Biochemist: The target is an archaeal DUF192 domain-containing protein: MIQNKTKNKILTDESKLLSNPWEQSKGLMFSKKKGDYGLIFDFGKERQVSLHMFFVFYSIDVLFLDSNKKVVDMKQGFKPFTTYTAKKRVKYVLELPNKVISLTNTSLGDLISIK

The starting antibody Fv is: VH: QVKLVQSGAEVKKPGASVKVSCKASGYTKSGPVYAWVRQAPGQGLEWIGEILARRGLSNYAQKFQGRATMTADTSTSTVYMELSSLRSEDTAVYYCAREDDSTNGMTVWGQGTTVTVSS VL: DIQMTQSPSSLSASVGDRVTITCQASQDIDDNLNWYQQKPGKAPKLLIYYASNLQSGVPSRFSGSGSGTDYTFTISSLQPEDIATYYCQQDYSKGTTFGGGTKVEIK

Where does it sit?

Structural biologist: Across a lysine-rich surface. The heavy chain covers I10, K33, D36, S59, N98, K99 and L103, while the light chain meets K75 and K79. Target residues have no prefix; H: and L: mark the antibody chains, each numbered sequentially. All structures and binding effects here are model predictions, untested by experiment. Each step is compared with the parent sequence, the best so far.

Biochemist: What about L to V at position H:52, S to P at H:102 and D to E at L:30?

Structural biologist: H:L52 rests on L103, H:S102 makes a backbone hydrogen bond to S59, and L:D30 pairs with K75. Predicted binding is greatly reduced, and no reliable complex emerges. Proline restricts the backbone and lacks an amide hydrogen, which could disturb the S59 contact.

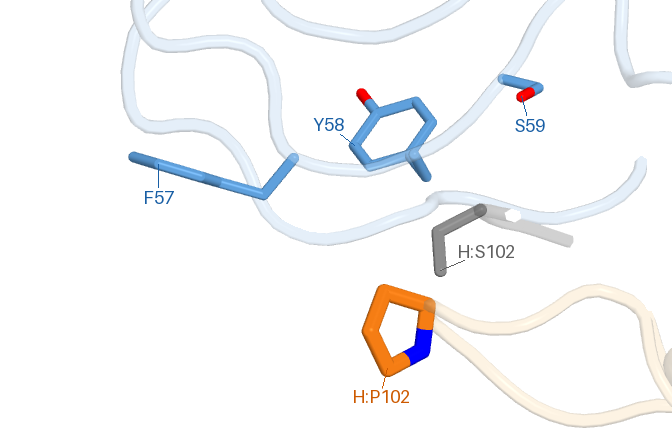
S to P at H:102 beside target F57, Y58 and S59, with old side chains gray, new ones orange and target residues blue. Only one of the repeated predictions is pictured each time, with dashes for its possible hydrogen bonds; the description keeps to bonds found in a majority of the models.

Biochemist: And D to L at H:101 with S to D at H:102?

Structural biologist: Both original residues bond to S59 through the backbone, and H:D101 also forms a salt bridge with K33. This variant ranks far lower, with its placement uncertain. Perhaps this stretch of CDR-H3 loses the shape that meets S59.

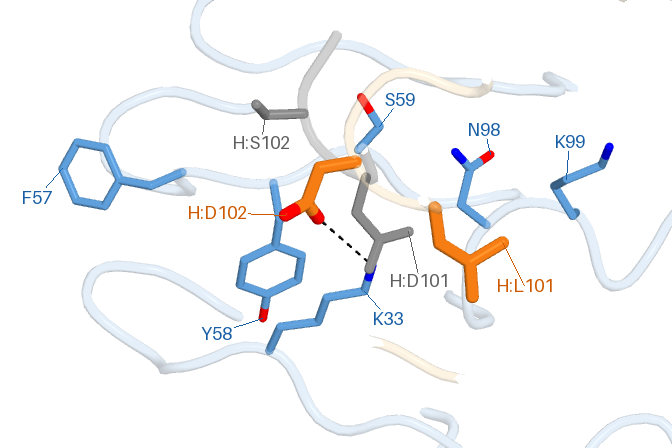
D to L at H:101 and S to D at H:102 near K33, S59 and N98.

Biochemist: Suppose we take S to K at H:30 and L to F at H:52.

Structural biologist: H:S30 grazes K33 and G35; H:L52 lies against L103. The pair is expected to reduce affinity sharply, and again there is no dependable structure. The lysine might repel K33, or the ring might crowd CDR-H2.

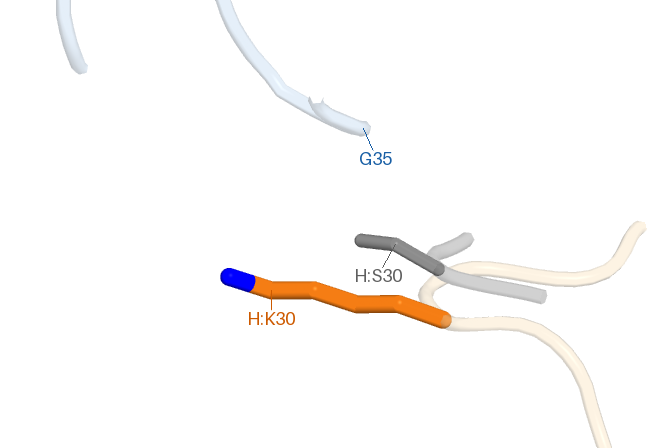
S to K at H:30 near G35.

Biochemist: How about S to G at H:30, S to T at H:58 and E to R at H:99?

Structural biologist: The serines are peripheral, whereas H:E99 pairs with K99. Predicted binding is essentially unchanged, so the parent sequence stays. Arginine lies against K99 despite their like charges, and L:D91 picks up a salt bridge to that lysine, possibly compensating.

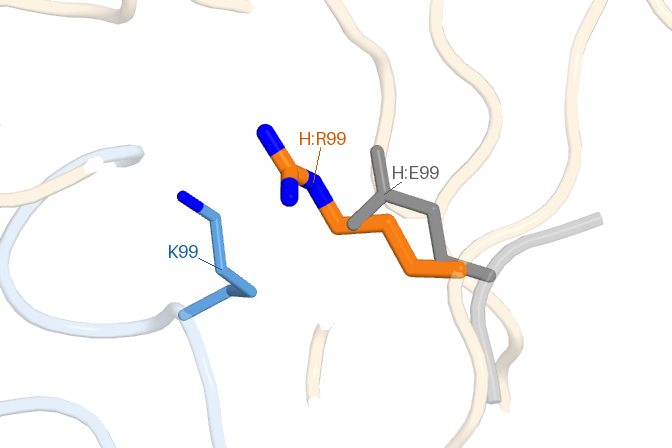
E to R at H:99 beside target K99.

Biochemist: What follows from V to I at H:33, L to D at H:57 and N to D at L:32?

Structural biologist: The old residues touch K99, L103 and K79, respectively. The variant ranks higher and becomes the parent sequence. H:I33 spans K99 and L103, H:D57 pairs with K9 while still touching L103, and L:D32 turns a hydrogen bond with K79 into a salt bridge. L:D91 also engages K99. Better charge matching plausibly outweighs lost contacts at H:52, H:101 and H:102, though no change is tested alone.

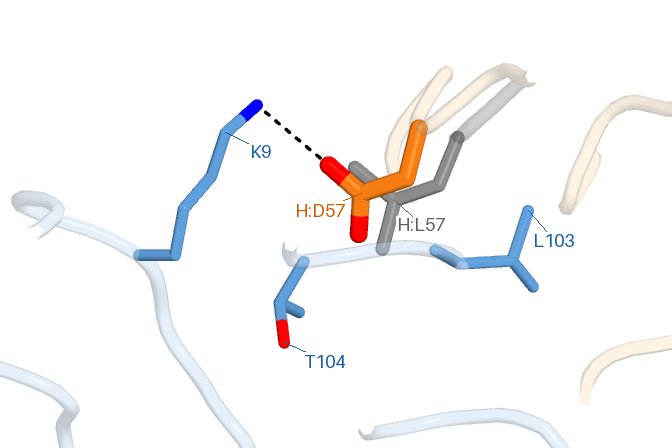
L to D at H:57 with K9, L103 and T104.

Biochemist: Consider R to A at H:55 and S to T at H:102.

Structural biologist: H:R55 packs against I10, hydrogen-bonds to the I10 and L11 backbone, and pairs with D36. H:S102 now only skims F57 through S59. This is predicted to weaken binding severely, leaving no trustworthy pose. Alanine cannot replace the arginine's reach or charge, although threonine's branching may also matter.

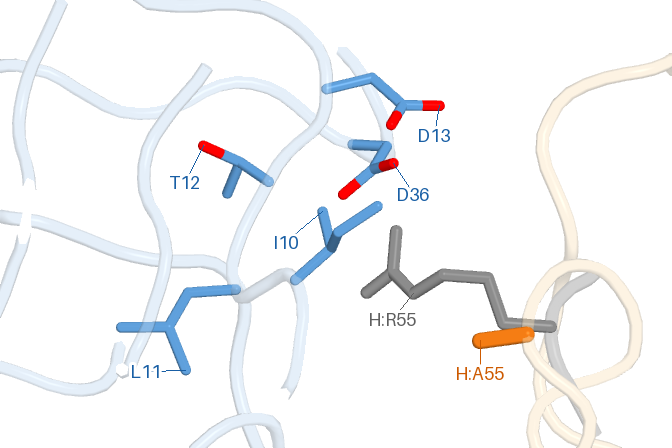
R to A at H:55 near I10, L11, D13 and D36.

Biochemist: And Y to W at L:50 with K to R at L:94?

Structural biologist: L:Y50 hydrogen-bonds to S59 and leans on K79; L:K94 just brushes S102 and N105. This design is predicted to bind much more tightly, and both changes are kept. Tryptophan covers S59, K79 and P80, while arginine hydrogen-bonds to N105 and the T106 backbone. H:S102 also regains backbone bonding with S59. The broader ring and the guanidinium's extra hydrogen-bond donors may both contribute.

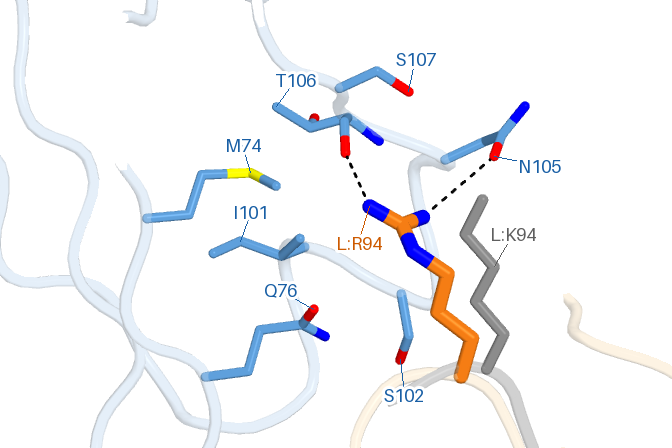
K to R at L:94 near S102, N105 and T106.

Biochemist: What happens with R to H at H:55, D to G at H:101 and W to Y at L:50?

Structural biologist: H:R55 holds I10, L11, D13 and D36, H:D101 hardly meets K33, and L:W50 covers S59, K79 and P80. Predicted binding falls steeply. Histidine keeps only the I10 contact, tyrosine gives up P80, and H:S102 lets go of S59. Being shorter and mostly neutral, histidine probably serves the acidic patch poorly.

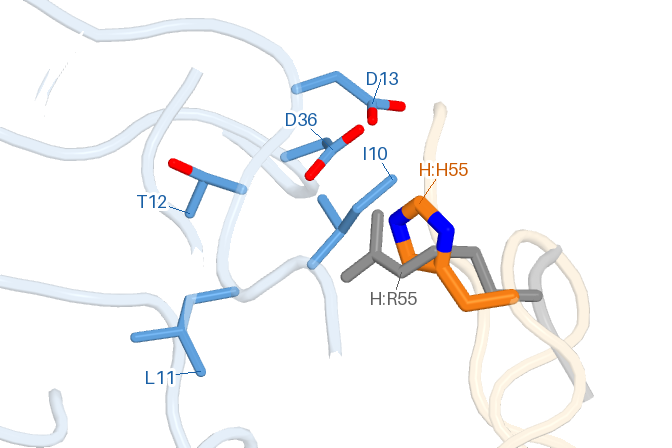
R to H at H:55 near I10, D13 and D36.

Biochemist: Take D to E at H:57 and D to Y at L:32.

Structural biologist: These aspartates pair with K9 and K79, respectively. The result ranks far lower. Both salt bridges vanish, although tyrosine packs against K79 and bonds to the Q76 and G77 backbone. H:D101 also replaces H:S102 at S59. Glutamate retains the charge yet misses K9, suggesting that length matters there.

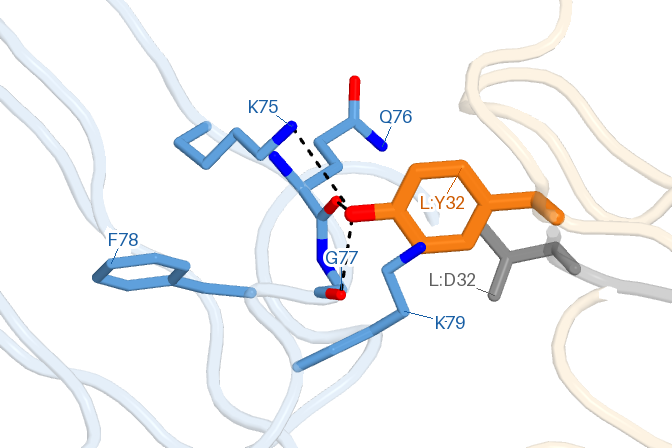
D to Y at L:32 beside Q76, G77 and K79.

Biochemist: What of G to R at H:31, S to T at H:58 and E to L at H:99?

Structural biologist: H:G31 has no lasting contact, H:S58 grazes L103, and H:E99 pairs with K99. The combination is expected to enhance affinity, so all three carry forward. H:R31 pairs with D36, packs against P97 and bonds to the N98 backbone, making it the likeliest contributor. Threonine remains marginal. Leucine lies along K99, whose charge is still met by H:E50 and L:D91.

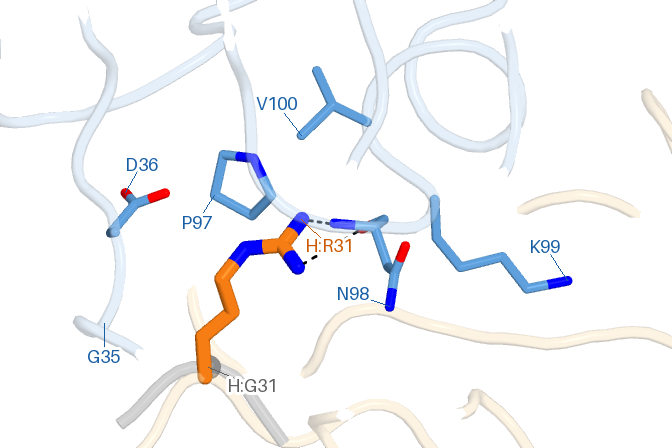
G to R at H:31 with D36, P97 and N98.

Biochemist: And I to W at H:51, L to N at H:99 and D to V at L:32?

Structural biologist: H:I51 scarcely reaches L103, H:L99 lies along K99, and L:D32 pairs with K79. This variant is predicted to bind far more weakly. Asparagine and valine still touch their lysines, but the K79 salt bridge goes, as does a backbone bond between H:S102 and S59. Tryptophan makes no stable target contact; its bulk might distort CDR-H2.

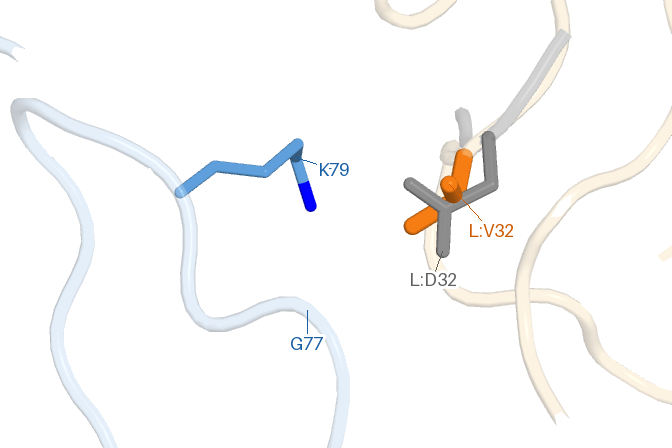
D to V at L:32 near G77 and K79.

Biochemist: How do D to L at H:57, D to T at L:91 and R to K at L:94 fare?

Structural biologist: The aspartates pair with K9 and K99, and the arginine bonds to N105 and T106. Together the changes rank lower. Leucine keeps only L103 and threonine disengages, while lysine still finds S102, T106 and S107. The lost salt bridges seem the more likely cost.

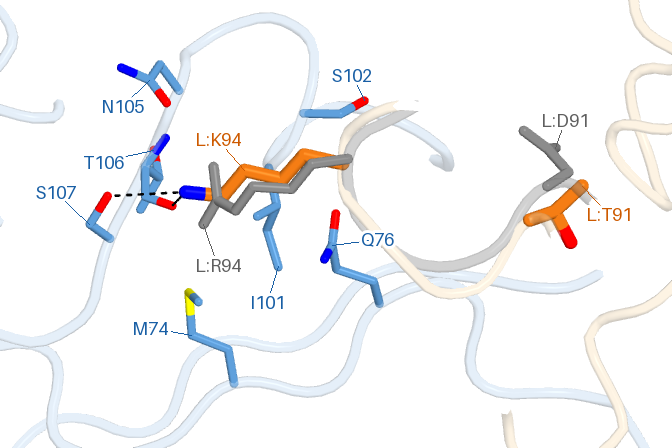
R to K at L:94 and D to T at L:91, with S102, N105, T106 and S107.

Biochemist: What about R to T at H:31, R to M at H:55 and D to E at L:32?

Structural biologist: Both arginines engage D36, H:R55 also reaches D13, and L:D32 pairs with K79. Predicted binding is heavily reduced. Glutamate preserves the K79 bridge, but threonine merely skims G35 and methionine retains only I10. That points to the arginines' lost charges and backbone hydrogen bonds.

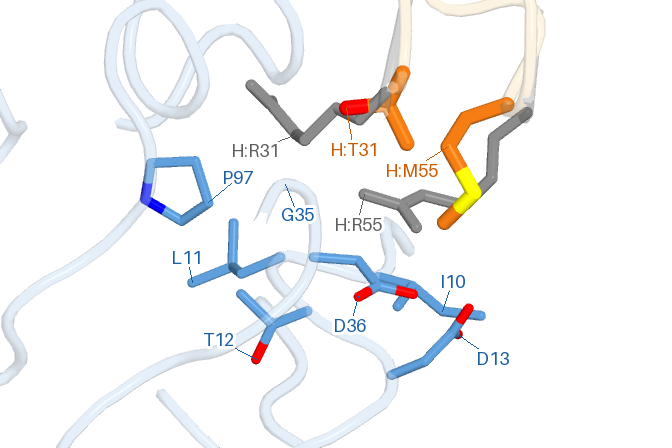
R to T at H:31 and R to M at H:55 near I10, D13, G35 and D36.

Biochemist: Suppose N to G at H:104 comes with D to S at L:32.

Structural biologist: H:N104 bonds to N98 and packs against K99; L:D32 has its K79 bridge. The variant ranks about level and is not adopted. Glycine gives up nearly all contact, while serine hydrogen-bonds to K79. A small polar group apparently suffices at L:32; the contacts don't explain why glycine is tolerated.

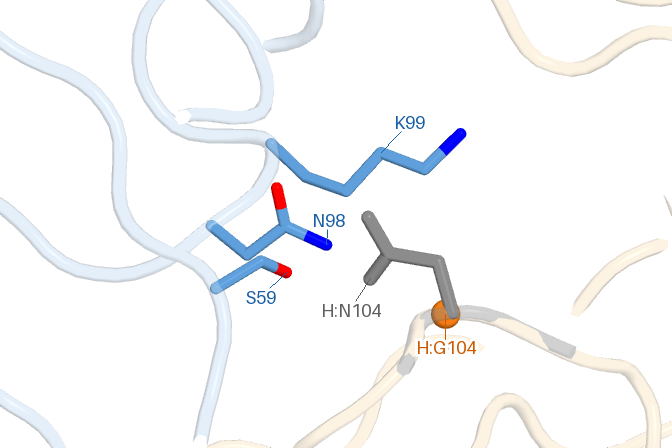
N to G at H:104 near S59, N98 and K99.

Biochemist: And R to K at H:54, N to D at H:59 and L to R at H:99?

Structural biologist: H:R54 pairs with D13 and D36, H:N59 lightly touches S102 and L103, and H:L99 rests on K99. Expected affinity hardly moves, and the parent sequence stands. Lysine keeps both salt bridges, so positive charge seems sufficient at H:54. Aspartate stays peripheral, and arginine again lies along K99.

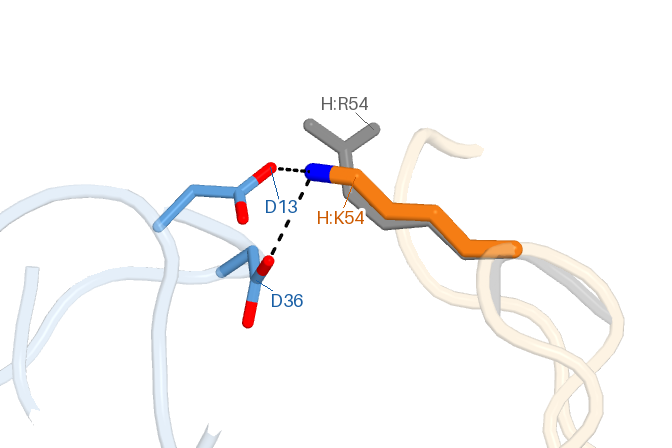
R to K at H:54 with D13 and D36.

Biochemist: What comes of S to L at L:93 and R to N at L:94?

Structural biologist: L:S93 grazes Q76 and S102, while L:R94 bonds to N105 and T106. Predicted binding stays much the same, so neither is kept. Both new residues hydrogen-bond to Q76, leucine through its backbone, and leucine also packs there. These contacts may offset the arginine's.

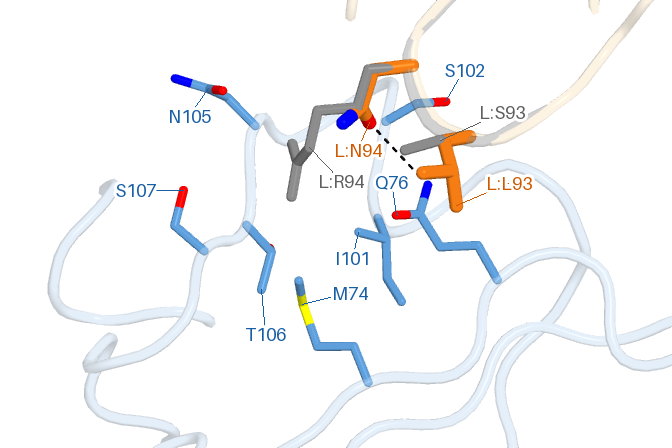
R to N at L:94 and S to L at L:93 near Q76, N105 and T106.

Biochemist: How about T to A at H:58 and D to F at H:101?

Structural biologist: H:T58 hardly touches L103; H:D101 rests against K33 and makes a backbone bond to N98. The pair ranks alongside the parent sequence, which is retained. Alanine remains marginal and phenylalanine only brushes K33 and N98, suggesting that neither side chain matters much here.

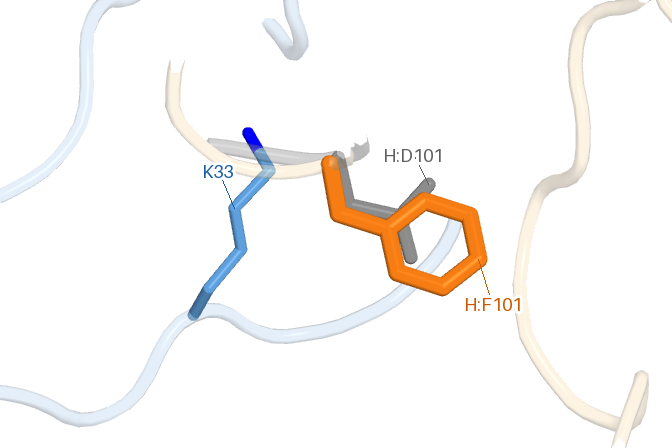
D to F at H:101 near K33.

Biochemist: Which design leads overall?

Structural biologist: The one from step ten, with a confidently modelled interface and far tighter predicted binding than the start. It carries H:R31, H:I33, H:D57, H:T58, H:L99, L:D32, L:W50 and L:R94: VH: QVKLVQSGAEVKKPGASVKVSCKASGYTKSRPIYAWVRQAPGQGLEWIGEILARRGDTNYAQKFQGRATMTADTSTSTVYMELSSLRSEDTAVYYCARLDDSTNGMTVWGQGTTVTVSS VL: DIQMTQSPSSLSASVGDRVTITCQASQDIDDDLNWYQQKPGKAPKLLIYWASNLQSGVPSRFSGSGSGTDYTFTISSLQPEDIATYYCQQDYSRGTTFGGGTKVEIK

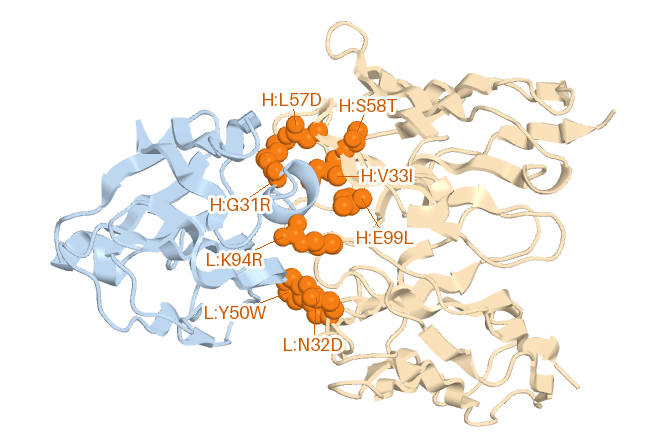
The final complex, with the target pale blue, the binder pale orange and side chains differing from the start as orange spheres.

Biochemist: So what does this target want?

Structural biologist: The predictions favor positive charge around D13 and D36: arginine at H:31 and H:55, where it also bonds to backbone, and arginine or lysine at H:54. The target's lysines suit acidic partners: H:D57 for K9, H:E50 and L:D91 for K99, and L:D30 for K75 and K79. Aspartate or serine at L:32 also serves K79. Packing comes from H:I33 against K99 and L103, and L:W50 against K79 and P80, while H:S102 bonds to S59. Positions H:58, H:99, H:101, H:104 and L:94 allow some variation.

The predictions disfavor replacing H:R55, H:D57, H:S102 or H:L52, enlarging H:I51, or putting tyrosine or valine at L:32. Each of those changes came with others, so the individual preferences remain inferences.